Q: The target is a bacterial transcriptional repressor: MTRDTKQRRAIREVFTREHRPLSTDEVLDAGRMLVPSLGIATVYRTINSLSAEGWIHPVDLPGEPARYERCGKPHHHHFICRGCGLAFDVAACPEDVERLAPPGFAVDAHELVLYGRCPGCCQA

The starting binder is a nanobody: DVQLVESGGGLVQPGGSLRLSCAASGDIFGILVSGWYRQAPGKQRELVATITYFGRANYADSVKGRFTISRDNAKNTVYLQMNSLRPEDTAVYYCNALKQEDEYPHTVYWGQGTLVTVSS

Here is the predicted structure of the unmutated complex.
Amino acid sequence: MTRDTKQRRAIREVFTREHRPLSTDEVLDAGRMLVPSLGIATVYRTINSLSAEGWIHPVDLPGEPARYERCGKPHHHHFICRGCGLAFDVAACPEDVERLAPPGFAVDAHELVLYGRCPGCCQA
Amino acid sequence: DVQLVESGGGLVQPGGSLRLSCAASGDIFGILVSGWYRQAPGKQRELVATITYFGRANYADSVKGRFTISRDNAKNTVYLQMNSLRPEDTAVYYCNALKQEDEYPHTVYWGQGTLVTVSS
């Protein structure tokens, strides 16, 4: 197995295990726990490659750096912790979101972002 | 299963310094955030500082500029450097860690606590 194959595998493992949107810096730091020599240039190159293959996709969160997550996940939303800055997946979806639109408008899609503090940043 | 062990507490004079350590062992993969909390006698436990696995730190207003949280990934240890200590910093200090165990469940682990006494 080549060095590039090993680094690419580590980056894929990070995305598979983290279950949340990740920035390039987060991928680098998490990936270095598996392959200590992992460099930022390899992370950018691999993310671009994985995105072009449709294995990951960008997640645009207002006011946040670019993040990426696995493709093929069920409909979900996101939570941003203002304490630690991490993004988390949220499976729950409000009922009747379409009723927020003005009368006669047809809703095709929605995106929800919650902001708050995660359990590690909440006061007990 | 994660175990957290604090150390470094003790008696110190006002204006002094202490460094607390929180060593993590066990199944530590997936720890996202580590933190320090404190509880003074008769008071509620309060957040002191947090640090993410990639090094982003945040602090309570009462300790900003005096305390520094840091992380040594090779030793799986989180530190709290406490400078310019005041009597109101007297408390039992606890570390914690937020771990992602599965797709959505998150588990919070706590240490046993280490006593810091700031007294002349």

Where do they meet?

A: The binder's CDR1 and CDR2 reach target R17, the helix carrying E26 to A30, and the area around C84 to F88. CDR3 covers H19, F88 to A91 and P119, while the framework meets G120 to A124. Numbering is sequential along each chain, not an antibody scheme. All structures and binding changes here are computed, not measured in the lab.

Q: Each step mutates the parent sequence, the best binder so far. Do N58Y and L98I favour or disfavour complex formation?

A: They strongly disfavour it in the prediction, leaving no reliable pose. Binder N58 hydrogen-bonds to the backbone of target G83, and L98 nestles against target F88 and C118 to G120. Either a bulkier ring or different branching could spoil the fit.

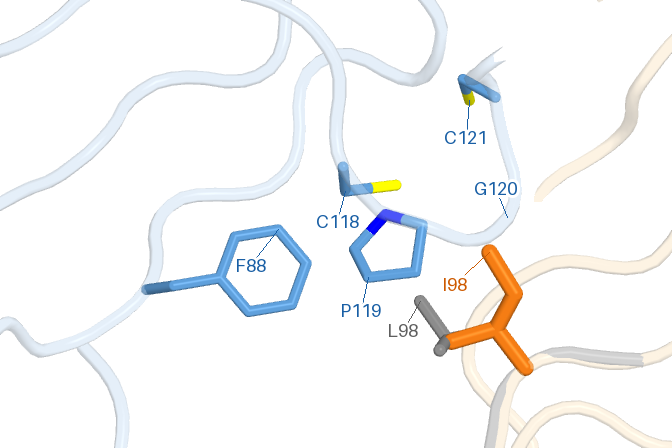
L98I laid onto the parent's pose near target F88 and C118 to C121, with the old side chain gray, the new orange and target residues blue. In every panel, a dashed line is a polar contact in that particular model; the text counts only contacts that most of the models share.

Q: What effect do N96T and E103L have?

A: Neutral, as modelled, so the parent stays. Threonine gives up N96's faint touch on target G120. L103 rests on target H19 as glutamate does, suggesting that this contact needs no charge.

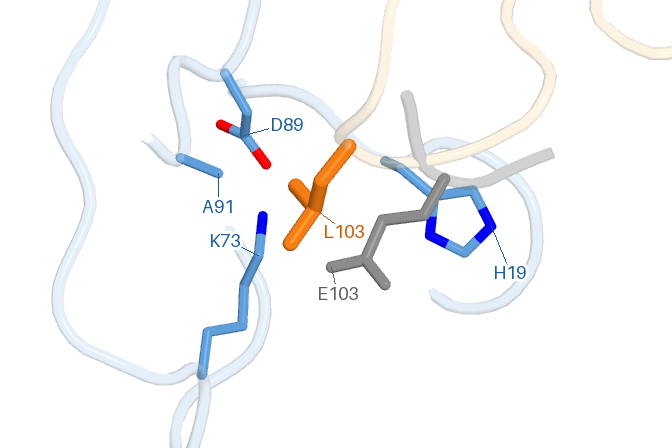
E103L beside target H19, K73, D89 and A91.

Q: Sort E103P with H106I: stronger binder, weaker binder or no change?

A: A much weaker predicted binder, with no dependable placement. In the parent, E103 meets target H19 and H106 lies against target F88. Proline may constrain the loop, or isoleucine may substitute poorly for a flat ring.

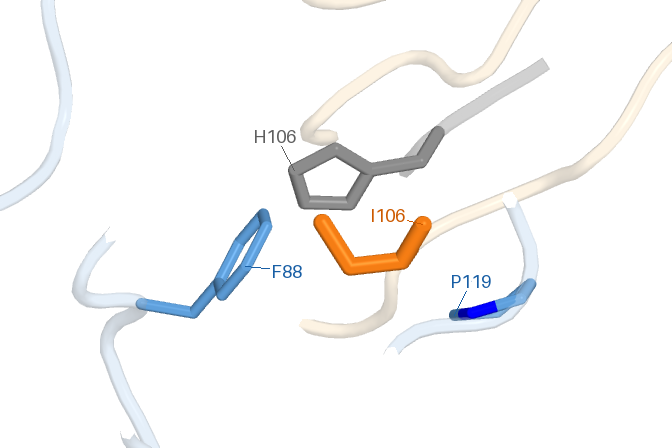
H106I near target F88 and P119.

Q: Is the complex favoured by T52A, Y53D, F54W and V108A?

A: It is heavily disfavoured in the model, and the pose becomes uncertain. The original residues cover target L86, A30, the E26/D29 patch and P119, respectively. The alanines remove packing surface and aspartate brings negative charge near an acidic helix, but no single culprit is isolated.

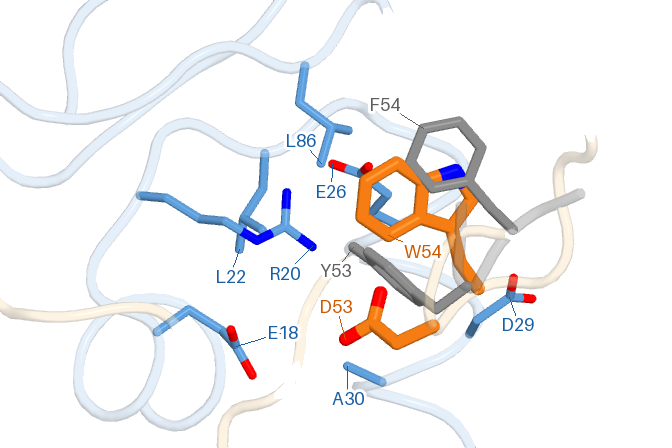
F54W and Y53D near target E18, E26, D29, A30 and L86.

Q: What does F29Y do to binding?

A: Its predicted effect is neutral, and it is not kept. Both rings lean on target R17, so the hydroxyl appears to add little.

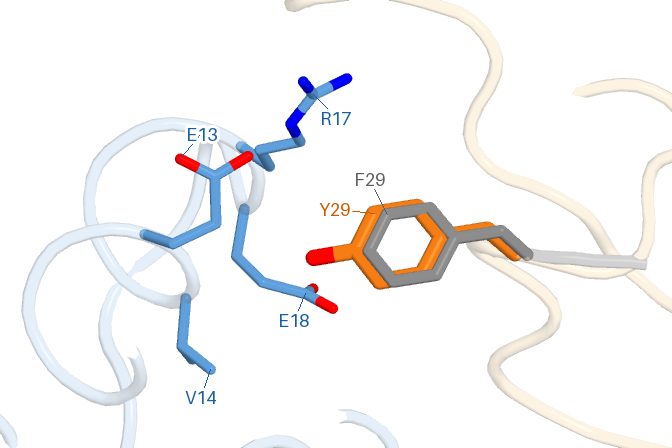
F29Y beside target E13, V14, R17 and E18.

Q: Stronger, weaker or unchanged with L98Q?

A: Far weaker, by prediction, with no convincing pose. This mutation alone puts a polar amide where leucine sits against target F88, C118, P119 and G120. That largely nonpolar patch probably cannot repay the cost of stripping water from glutamine.

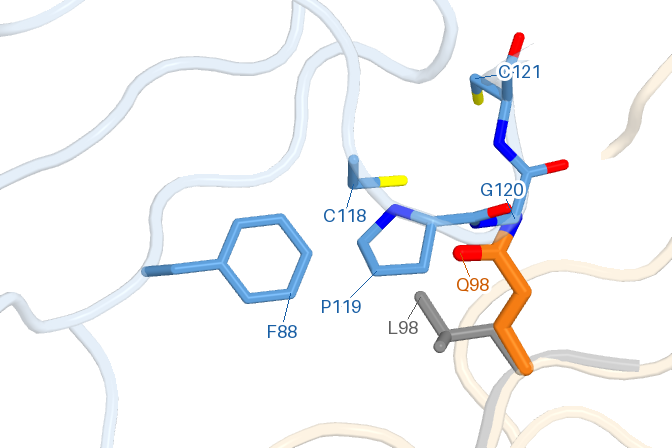
L98Q laid onto the parent's pose, by target F88 and C118 to C121.

Q: Does N96F favour or disfavour the complex?

A: It favours the modelled complex and joins the parent sequence. Asparagine only grazes target G120, whereas phenylalanine settles against it, plausibly because glycine leaves room for a ring. Binder Y37 and R45 also gain hydrogen bonds to the backbone of target Q123.

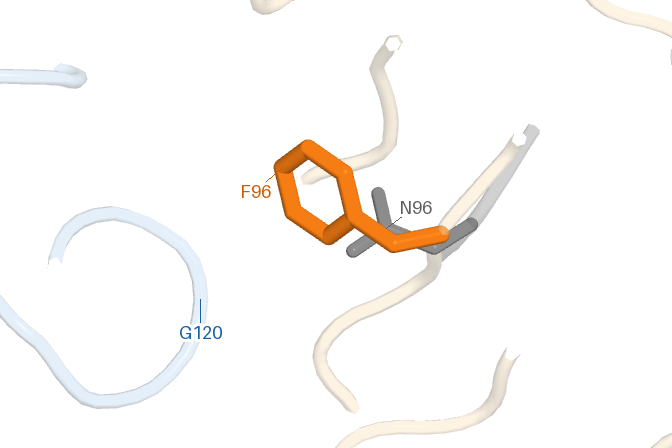
N96F beside target G120.

Q: What is the effect of F29S, Y53P, E103P and H106Y?

A: Sharply negative in the prediction, with no trustworthy pose. The parent's F29 touches target R17, E103 touches H19, and H106 touches F88. Its Y53 now hydrogen-bonds to target E18 as well as covering A30. Prolines in two binding loops could distort them, though the causes cannot be separated.

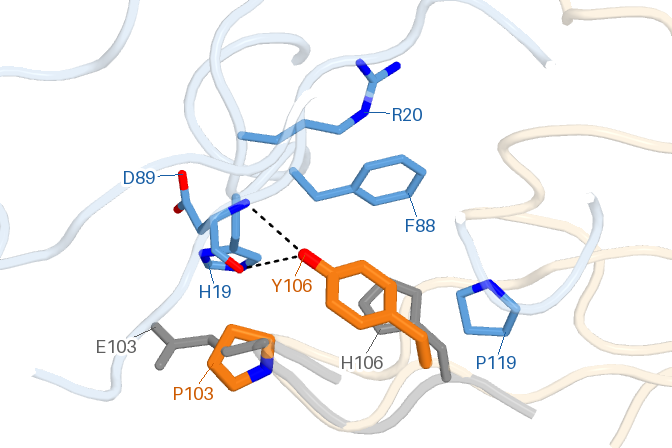
H106Y and E103P near target H19, R20, F88, D89 and P119.

Q: Which bin takes F29S, F96N, Q100R and E103Y?

A: Much weaker, as computed, and the binder has no clear placement. F96N surrenders the helpful ring on target G120, while F29S removes the one on R17. Q100 and E103 both touch target H19, where larger replacements may crowd.

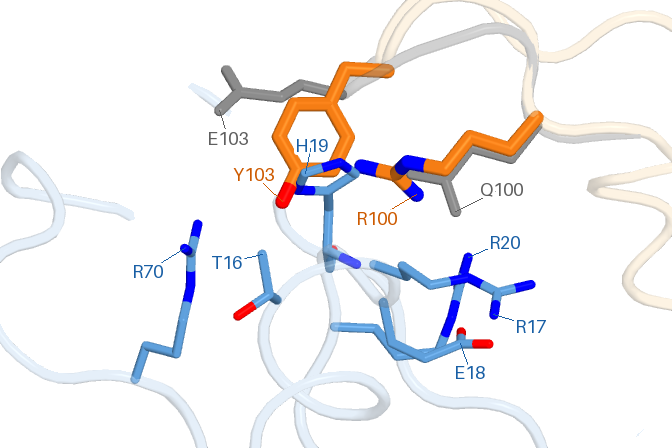
Q100R and E103Y laid onto the parent's pose, near target T16 to R20 and R70.

Q: Is complex formation favoured by V33L, Y53W, F54Y and E103D?

A: Favoured, the model predicts, and all four enter the parent sequence. W53 keeps tyrosine's hydrogen bond to target E18 and contact with A30, and spreads onto R17 and M33. Y54 trades phenylalanine's L86 contact for A30 and M33, adding hydrogen bonds to target R20 and E26. L33 keeps target C84 but loses L86, and D103 lets go of H19. The rings seem the likeliest contributors, since they pair broad packing with polar bonds, but neither is tested alone.

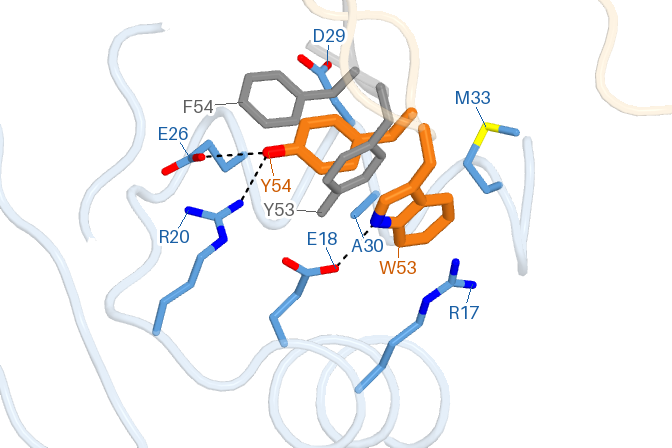
F54Y and Y53W among target R17, E18, R20, E26, D29, A30 and M33.

Q: How do W53N and D102L affect binding?

A: Negatively, according to the prediction. N53 still hydrogen-bonds to target E18 but loses tryptophan's packing on R17, A30 and M33, and binder Y54 swaps its E26 bond for E18. Position 102 gives up only a marginal touch on target H19, so the missing ring is the likelier cause.

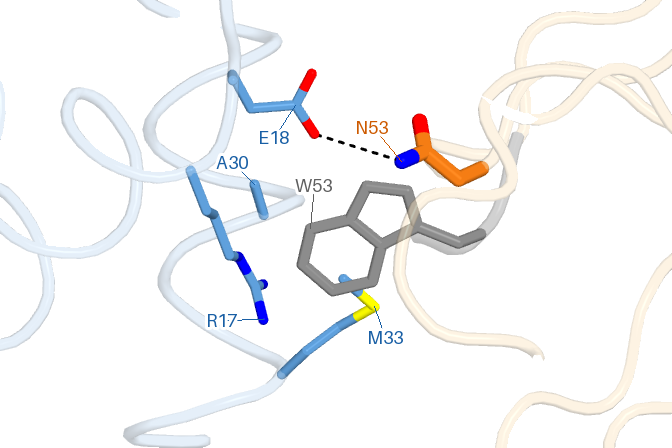
W53N near target R17, E18, A30 and M33.

Q: Stronger, weaker or no change for F29E, T52N, R56E and N58S?

A: Far weaker in the model, which finds no firm pose. The parent's R56 forms a salt bridge with target D29, so glutamate there could turn attraction into repulsion. The other mutations alter contacts with target R17, L86 and C84, so the blame may be shared.

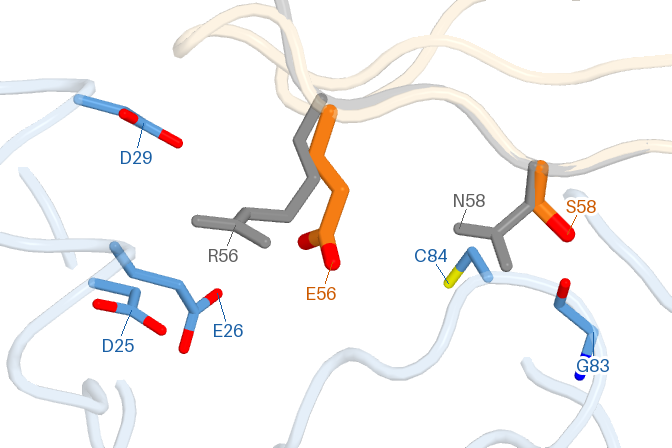
R56E and N58S laid onto the parent's pose, near target D25, E26, D29, G83 and C84.

Q: Do Y54F and F96Y favour or disfavour the complex?

A: They strongly disfavour it, with no secure pose predicted. Position 54 loses the hydroxyl available for bonding to target R20 and E26, while position 96 gains one near G120, where it may not fit. Earlier parents dock with F54, so that loss alone may not explain it.

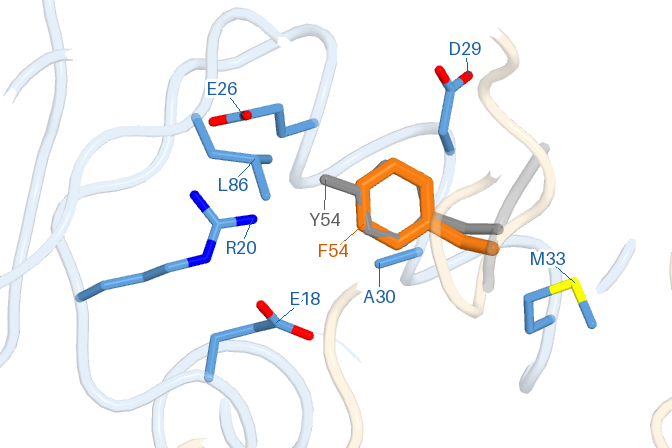
Y54F near target R20, E26, D29, A30 and M33.

Q: What effect do I31N, T50N, R56G and L98F have?

A: A large negative one, as predicted, though the binder still docks. G56 loses the salt bridge to target D29. F98 keeps target P119 but exchanges G120 for F88, and binder Y37 and R45 lose their bonds to Q123's backbone, perhaps because the ring shifts the interface. Positions 31 and 50 make little contact before or after.

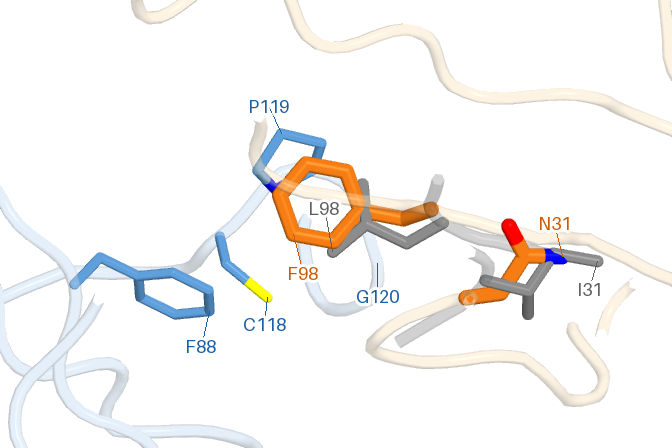
L98F and I31N, with target F88 and C118 to G120.

Q: How would you sort L32I, L33V, L98R and H106R?

A: As a much weaker predicted binder, without a credible pose. The parent's L32 touches target R20, L86 and F88, and L33 touches C84. L98 sits on target P119 and G120, and H106 on F88. Two arginines probably suit this mostly nonpolar surface badly.

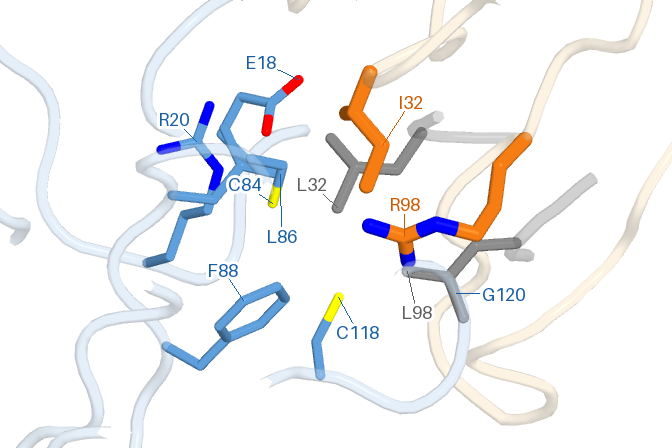
L98R and L32I near target R20, C84, L86, F88, C118 and G120.

Q: Is the complex favoured or disfavoured by W53I and F96I?

A: Greatly disfavoured, in the calculation. I53 merely brushes target E18, losing the hydrogen bond and the packing on R17, A30 and M33, while I96 hardly reaches G120. Hydrophobicity alone seems unable to replace the reach of these rings.

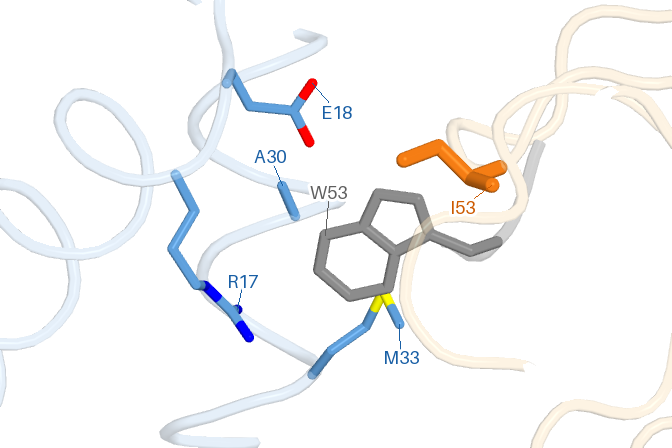
W53I near target R17, E18, A30 and M33.

Q: What is the effect of F29S and P105T?

A: Positive, as modelled, and both are kept. Serine gives up phenylalanine's contact with target R17, and position 105 has no lasting contact either way. Elsewhere, binder D103 gains a hydrogen bond to target H19, and Y104 adds packing on H76 and V90. Removing proline may let CDR3 settle, but the mutated residues' own contacts do not explain the gain.

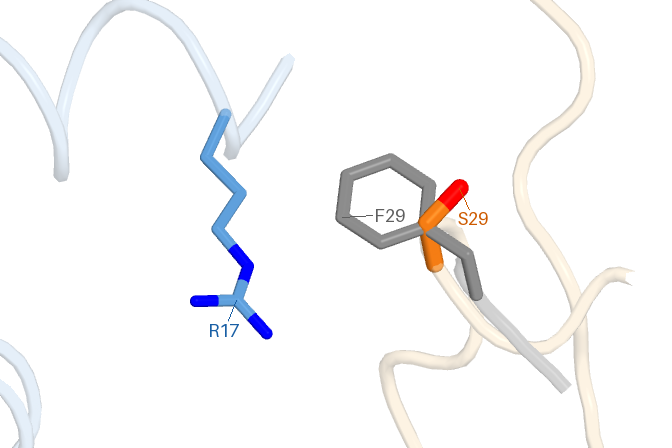
F29S beside target R17.

Q: Which design is best overall?

A: The one carrying F29S, V33L, Y53W, F54Y, N96F, E103D and P105T. Its interface is confidently modelled, and its predicted binding is far better than the start's.

Its sequence is: DVQLVESGGGLVQPGGSLRLSCAASGDISGILLSGWYRQAPGKQRELVATITWYGRANYADSVKGRFTISRDNAKNTVYLQMNSLRPEDTAVYYCFALKQEDDYTHTVYWGQGTLVTVSS

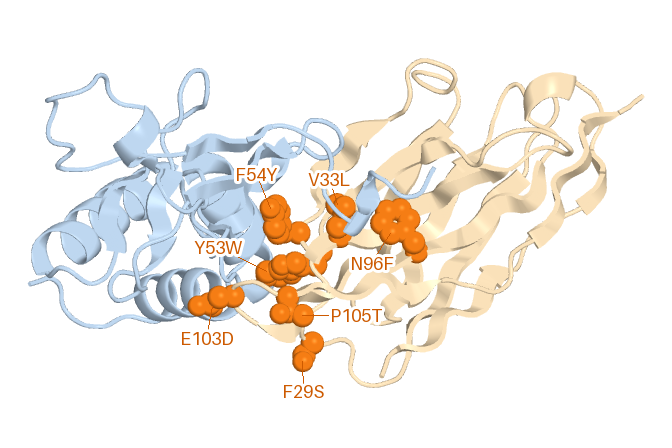
The final complex, with the target pale blue, the binder pale orange and side chains that differ from the start as orange spheres.

Q: What does this target want from a binder?

A: The predictions favour large aromatics that can also hydrogen-bond in CDR2: W53 against target R17, E18, A30 and M33, and Y54 against R20 and the acidic E26/D29 helix. They favour nonpolar side chains around target F88, P119 and G120, namely F96 and L98, with framework Y37 and R45 bonding to the nearby target backbone. In CDR3, Q100 and D103 supply polar partners for target H19, D103 pairs with K73, and Y104 and H106 lay rings over the F88 to A91 stretch. Binder position 29 needs no ring.

The clearest thing to avoid is a polar residue at 98, where every replacement tried appears in a much poorer prediction. Evidence from combined mutations also argues, less firmly, against shrinking W53, replacing F96, R56 or H106, and putting proline at 53 or 103.